Researcher: The target is a DUF3489 domain-containing protein from Hyphomicrobiales, possibly just one domain of it. The site spans helical surface and nearby strands and loops.

The target sequence is MAKPKPQPIADAAPATLTSRTTKQELVLSLLNRKEGASVEDIMKATSWQGHSVRGFFAGTVKKKLGFTLTSSRAEGEVRRYRIELRGAR

The starting design, an 86-residue minibinder, is SRREMRRIIRKLKKIIRKKAKNPKNKKTLFKILKEANKKAKGDPEELADIVSEYYYQYIGVNGDIAEVLPLMIKELDKQIKKLENQ

The predicted pose of the binder on its target:
């Protein structure tokens, strides 16, 4: 028996369902880039405040989704965060 | 720097003293700050990330603590932005 979850249309239309779901997908795409993203990059892309970005890191990225979140900071530059690309999550 | 981190820690302690509602939770918040500061090793942004992890641990567990930690994170973000603009 097929599971009761929505048909593929939900997969094709998540961006049109809620703006928060769209913003979460945007943040994950920024973190998945080789250069990653700073907190400020994410704030600008989402209109979130900085504490909301850090809360998303702790609660959604690390806890709910279980991604490994790493960061680094070159001398004189802002800290950039990345998720580890190890396969489909 | 050490001087900047000391100033930041002083501001965060002031928030705890002003906003924590009872002595037990205040003591716990000071312990959280002490442990987070030790792990941050002088990096204010690392401190903000660690405090954010503690905040997540206290959501739904202790409302007084969970209310104060976001105020500390907001102050940290303000200070980090100031340092980036220097």
């Amino acid at each position: 028996m097929a599971k009761p979850k929505p048909q593929p249309i939900a997969d094709a239309a998540p961006a049109t369902l809620t703006s928060r779901t769209t913003k979460q997908e945007l943040v994950l795409s920024l973190l998945n880039r080789k250069e990653g993203a700073s907190v400020e990059d994410i704030m600008k892309a989402t209109s979130w405040q900085g504490h909301s970005v850090r809360g998303f890191f702790a609660g959604t990225v690390k806890k709910k989704l279980g991604f490994t979140l790493t960061s680094s900071r070159a001398e004189g530059e802002v800290r950039r965060y990345r998720i580890e690309l190890r396969g489909a999550r | 720097s050490r001087r900047e981190m000391r100033r930041i820690i002083r501001k965060l302690k002031k928030i705890i003293r002003k906003k924590a509602k009872n002595p037990k939770n205040k003591k716990t918040l000071f312990k959280i700050l002490k442990e987070a500061n030790k792990k941050a090793k002088g990096d204010p942004e690392e401190l903000a990330d660690i405090v954010s992890e503690y905040y997540y641990q206290y959501i739904g567990v202790n409302g007084d603590i969970a209310e104060v930690l976001p105020l500390m994170i907001k102050e940290l973000d303000k200070q980090i932005k100031k340092l980036e603009n220097q």

Modeller: Every structure and binding outcome here is computed, not measured. Each step mutates the best design so far and is compared with it.

Researcher: How does predicted affinity change with binder mutations p.Ser52Ile, p.Tyr56Val and p.Gly63Pro?

Modeller: It falls sharply, leaving no reliable pose. In the starting design, which stays, Ser52 rests against target Arg54, and Tyr56 against target Gly59 and Lys63. Proline might distort the binder's fourth helix, but no mutation is isolated.

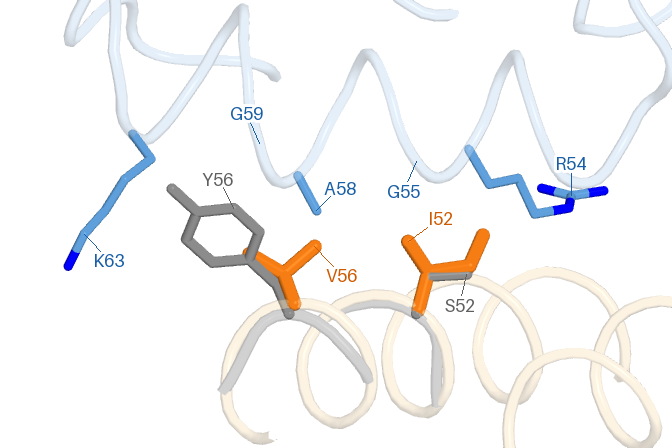
Mutations p.Tyr56Val and p.Ser52Ile overlaid on the earlier pose near target Arg54 and Gly59, with old side chains gray, new ones orange and target residues blue. Dashes in these pictures mark polar contacts in a single prediction; only those that persist from model to model count as bonds in the text.

Researcher: Is p.Glu35Lys with p.Glu46Leu worth pursuing for binding?

Modeller: Yes, it is predicted to bind better, and both carry forward. Binder position 35 has no steady contact either way. In the third helix, Leu46 packs against target Arg79, which glutamate only grazed, and binder Asp43 gains a salt bridge to target Arg73.

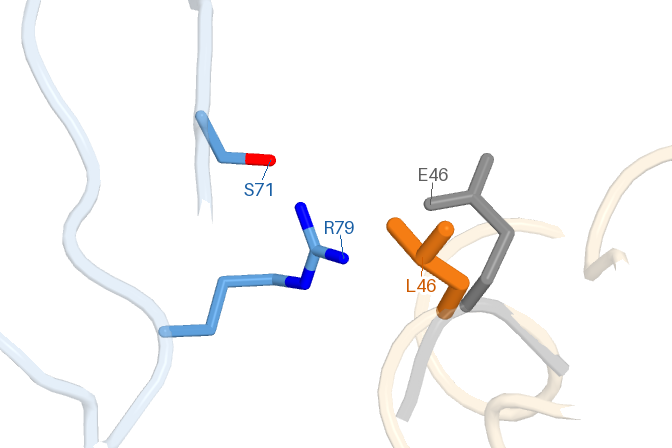
Mutation p.Glu46Leu beside target Ser71 and Arg79.

Researcher: Does the reversal, p.Leu46Glu, make the binder stickier?

Modeller: No, it is modelled as less sticky, so leucine stays. The packing on target Arg79 and the bridge to target Arg73 both go. I infer that covering arginine's hydrocarbon stem serves better here than offering an opposite charge.

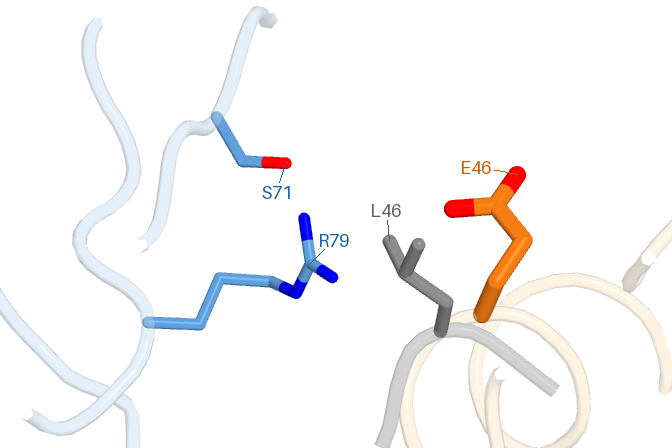
Mutation p.Leu46Glu beside target Ser71 and Arg79.

Researcher: What does p.Pro70Leu do to predicted affinity?

Modeller: It rises, and the mutation is kept. Proline had no steady contact, and leucine only brushes target His51. That explains little, though leucine may better suit the binder's fourth helix by restoring a backbone hydrogen-bond donor.

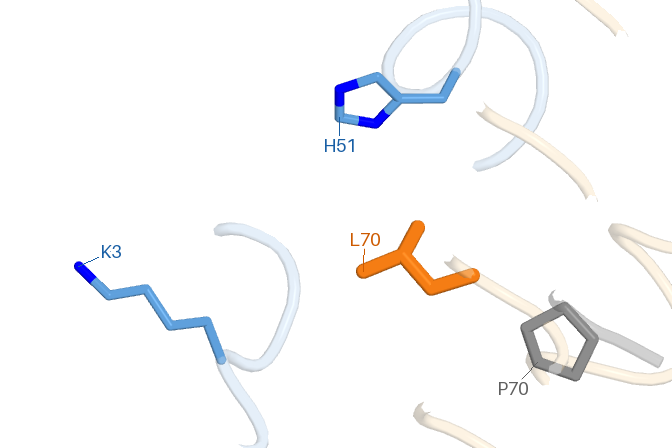
Mutation p.Pro70Leu with target Lys3 and His51.

Researcher: Is p.Leu46Ala with p.Lys74Glu worth pursuing?

Modeller: No, predicted binding is far worse, without a dependable pose. Binder Leu46 lay against target Arg79, and binder Lys74 against target His51. Either loss could matter, and both residues stay.

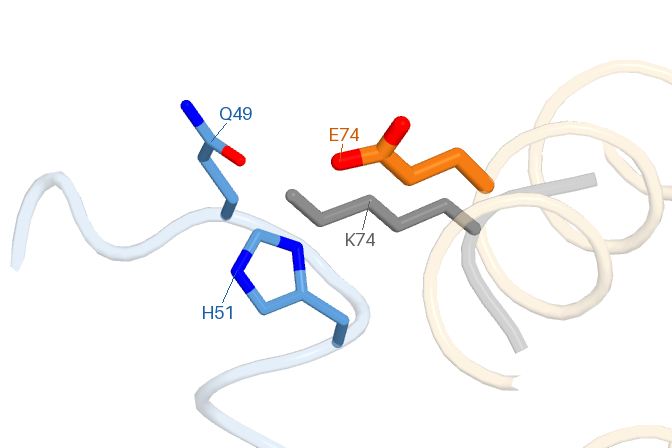
Mutation p.Lys74Glu near target Gln49 and His51.

Researcher: Does p.Ser52Ile alone make it stickier?

Modeller: No, less sticky in the prediction, so serine stays. Isoleucine keeps the contact with target Arg54 and adds target Ile9 and Gly55, but binder Asp77 loses its salt bridge to that arginine. The extra packing may not repay the loss in this setting.

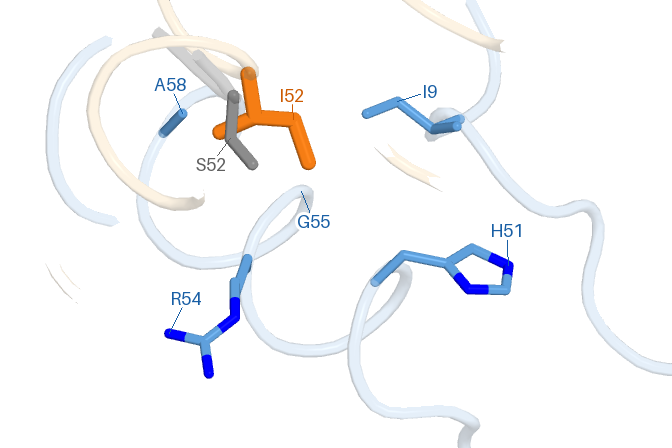
Mutation p.Ser52Ile among target Ile9, Arg54 and Gly55.

Researcher: How does predicted affinity respond to p.Tyr56Val alone?

Modeller: It rises, so valine carries forward. Tyrosine lay over target Gly55 and Gly59, while valine meets Ala58 and Gly59. Those tiny residues leave a flat helical face, which a compact hydrophobic side chain plausibly fits better.

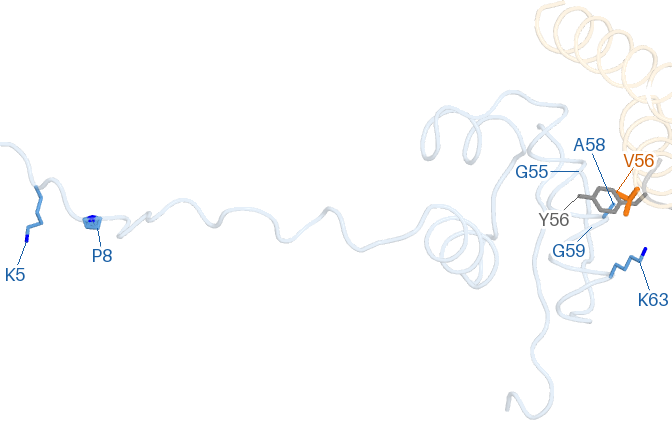
Mutation p.Tyr56Val facing target Gly55, Ala58 and Gly59.

Researcher: Is the combination of p.Ser52Ile, p.Val61Lys and p.Ile73Gly worth pursuing?

Modeller: Yes, it is expected to bind better, and all three are kept. Binder Ile52 packs on target His51 as well as Arg54. Binder Gly73 only skims the histidine that isoleucine leaned on, Lys61 has no steady contact, and Asp77 gains a hydrogen bond to that histidine. Removing bulk at 73 may make room for Ile52, which hurt on its own earlier, but credit cannot be assigned.

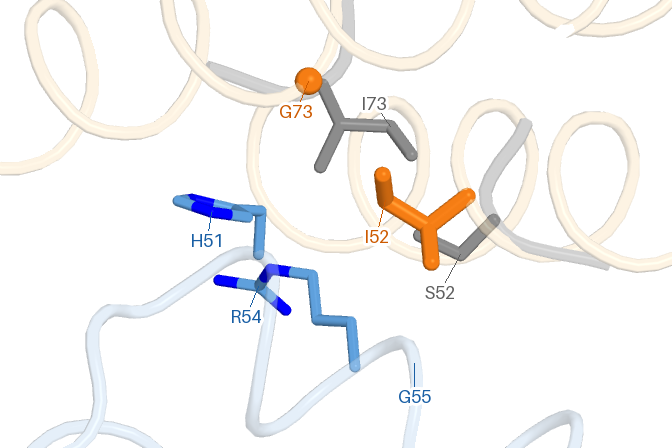
Mutations p.Ser52Ile and p.Ile73Gly around target His51, Arg54 and Gly55.

Researcher: Do p.Glu45Asn and p.Asp49Gln make it stickier?

Modeller: No, far less sticky by prediction, with no trustworthy pose, so both are dropped. The two binder acids formed salt bridges with target Arg54, and Asp49 also hydrogen-bonded to target Tyr81. Neutral amides cannot pair charges, though which loss matters is unresolved.

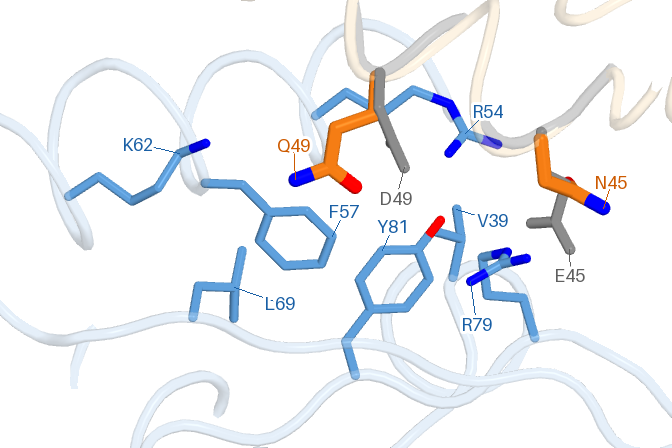
Mutations p.Glu45Asn and p.Asp49Gln overlaid on the earlier pose near target Arg54, Arg79 and Tyr81.

Researcher: What happens to predicted affinity with p.Ala48Lys?

Modeller: It falls steeply, and no convincing pose emerges. Binder Ala48, which stays, sits against target Arg54. Lysine probably crowds that spot, and it brings like charge too.

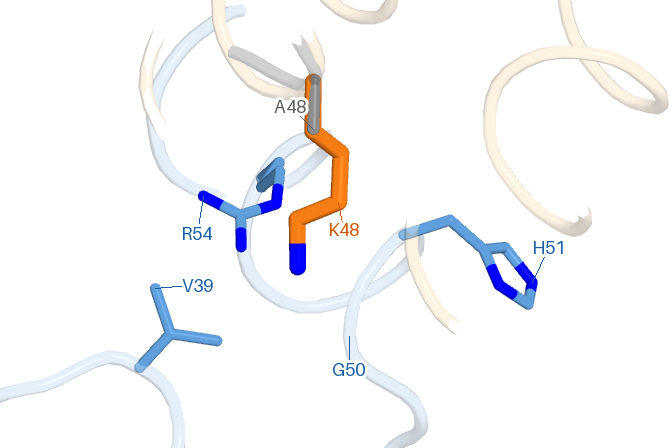
Mutation p.Ala48Lys overlaid on the earlier pose near target His51 and Arg54.

Researcher: Is p.Glu45Trp with p.Asp77Asn worth pursuing?

Modeller: No, modelled binding is much worse, and neither is kept. Tryptophan spreads over target Arg73, Val78 and Arg79 but gives up glutamate's bonds to Arg54 and Arg79. Asparagine touches only target Gly50, losing aspartate's hydrogen bonds to His51. Broader packing apparently cannot replace those polar links.

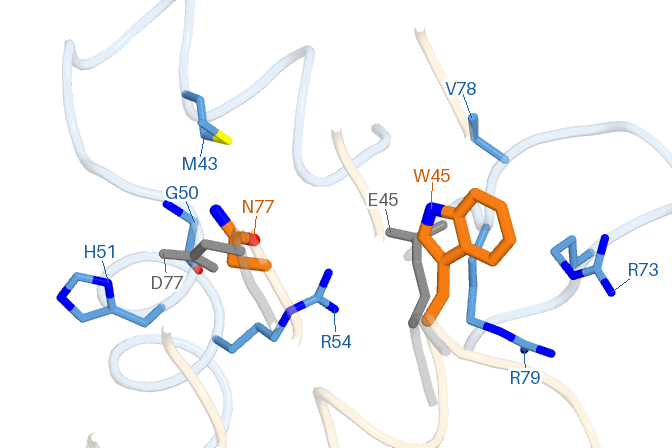
Mutations p.Glu45Trp and p.Asp77Asn with target Gly50, His51, Arg54, Arg73, Val78 and Arg79.

Researcher: Does p.Ala48Trp make it stickier?

Modeller: No, it is predicted to be far less sticky and has no reliable pose, so alanine remains. With an uncharged replacement also faring badly, lack of room against target Arg54 is the likelier shared cause.

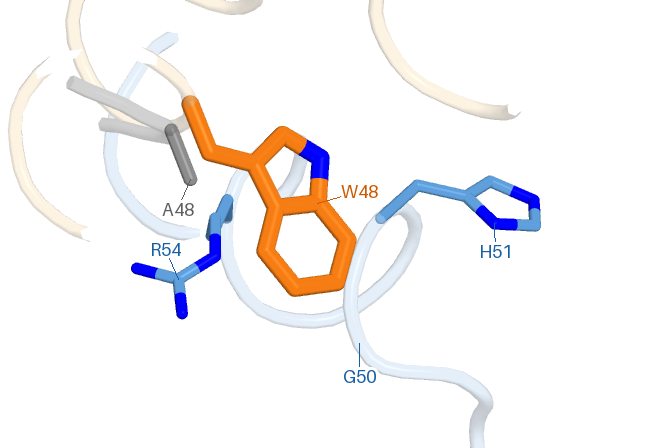
Mutation p.Ala48Trp near target Gly50, His51 and Arg54.

Researcher: How does predicted affinity shift with p.Glu45Leu, p.Glu53Leu and p.Asp77Glu?

Modeller: It falls heavily, the pose becomes uncertain, and none is kept. The leucines remove the acids that paired with target Arg54 and Lys62, while glutamate lengthens the side chain bonded to target His51. Their effects cannot be separated.

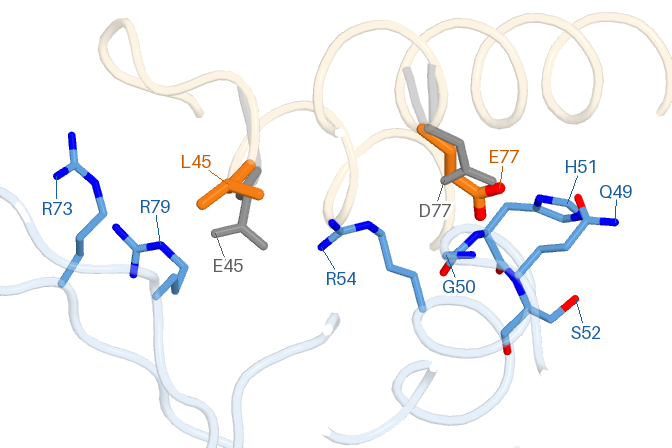
Mutations p.Glu45Leu and p.Asp77Glu overlaid on the earlier pose near target His51, Arg54 and Arg79.

Researcher: Is p.Asp43Glu with p.Ile52Trp worth pursuing?

Modeller: No, computed binding is worse, so both are dropped. In its binder loop, Glu43 preserves the bridges to target Arg73 and Arg79. Tryptophan adds target Gly55 to isoleucine's contacts, but binder Glu45 loses its backbone-mediated hydrogen bonds to target Arg54 and Arg79. The large ring may displace the third helix.

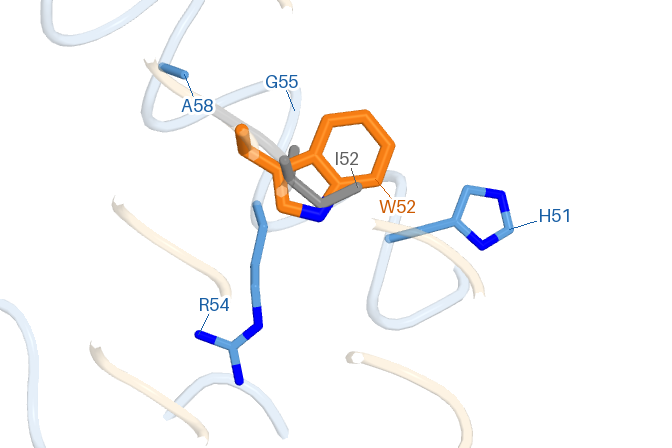
Mutation p.Ile52Trp against target His51, Arg54 and Gly55.

Researcher: Does p.Ile52Arg make it stickier?

Modeller: No, the prediction is far less sticky, with no credible pose, and isoleucine stays. It packed against target His51 and Arg54, where a long, positive side chain probably meets crowding and repulsion.

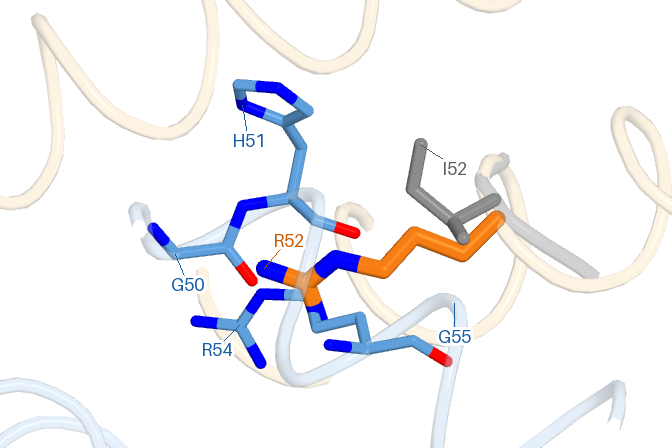
Mutation p.Ile52Arg overlaid on the earlier pose near target His51 and Arg54.

Researcher: What do p.Leu46Tyr, p.Leu70Asn and p.Asp77Gln do to predicted affinity?

Modeller: It drops a long way, and all are discarded. Tyr46 loses leucine's contact with target Arg79. Asn70 merely grazes target His51, which Leu70 packs against in the best design so far. Gln77 trades hydrogen bonds with that histidine for one to target Arg54. Loosening the hold on His51 may contribute.

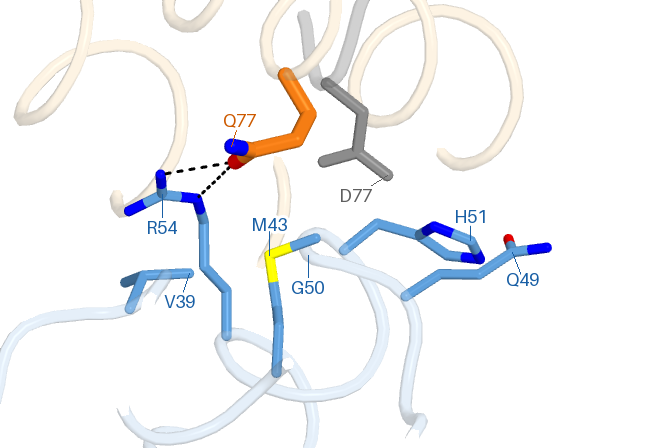
Mutation p.Asp77Gln near target Gly50, His51 and Arg54.

Researcher: Is the set p.Leu46Glu, p.Val56Ala and p.Glu84Ala worth pursuing?

Modeller: No, it is predicted to bind worse and is set aside. This time Glu46 does form a salt bridge with target Arg79, and Ala84 removes a like charge near target Glu40. However, Ala56 scarcely reaches target Ala58, and binder Ile52 leaves target His51. Lost packing may outweigh the better charge pairing.

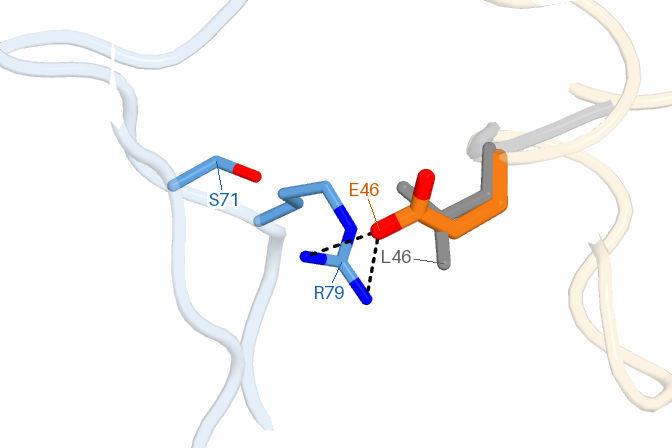
Mutation p.Leu46Glu with target Ser71 and Arg79.

Researcher: Does p.Glu45Ala make it stickier?

Modeller: No, it is modelled as about equally sticky, so glutamate stays. Alanine loses the salt bridge to target Arg54 but keeps the backbone hydrogen bond to it and the packing on target Arg79. This charge therefore looks dispensable, and the earlier losses involving position 45 may reflect other side-chain shapes or the accompanying mutations.

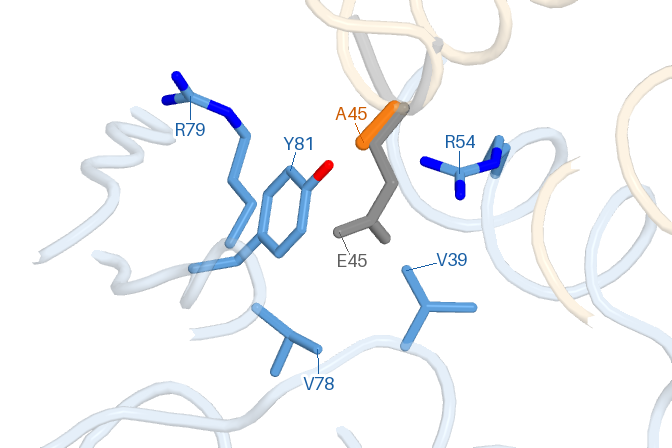
Mutation p.Glu45Ala near target Arg54, Arg79 and Tyr81.

Researcher: Which design is best overall?

Modeller: The one carrying p.Glu35Lys, p.Glu46Leu, p.Ser52Ile, p.Tyr56Val, p.Val61Lys, p.Pro70Leu and p.Ile73Gly. It is predicted to bind far better than the start, with a confidently modelled interface.

Its sequence is SRREMRRIIRKLKKIIRKKAKNPKNKKTLFKILKKANKKAKGDPELLADIVIEYYVQYIGKNGDIAEVLLLMGKELDKQIKKLENQ

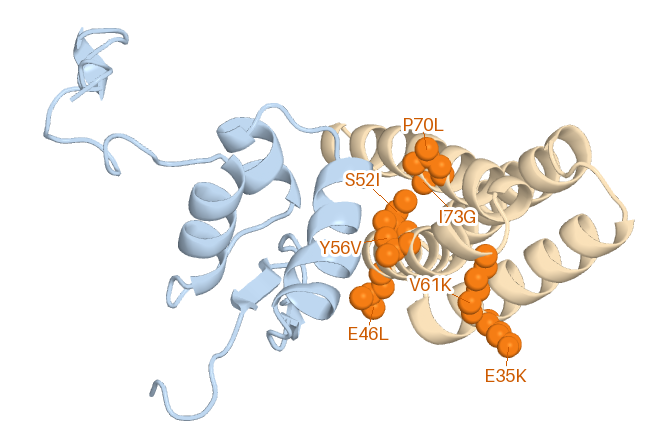
The whole final complex, with the target pale blue, the binder pale orange and side chains that differ from the start as orange spheres.

Researcher: What does this target want from a binder?

Modeller: The predictions favor modest hydrophobic side chains surrounded by acids. On the binder's third helix, that means Leu46 against target Arg79, a small Ala48 against Arg54, and Val56 against Ala58. Ile52 fits beside target His51 and Arg54, though it appears in an improvement only alongside Gly73 and Lys61. On the fourth helix, Leu70, Lys74 and Asp77 hold target His51.

Among the binder's acids, Asp43 pairs with target Arg73 and Arg79, Asp49 with Arg54 and Tyr81, and Glu53 with Lys62. None of these, nor Asp77, is mutated alone, so their individual importance is inferred, while Glu45's charge appears optional.

The predictions argue against bulk or positive charge at binder positions 48 and 52, glutamate at 46, tyrosine at 56, proline at 70, and combinations that strip away the polar links to target His51 and Arg54.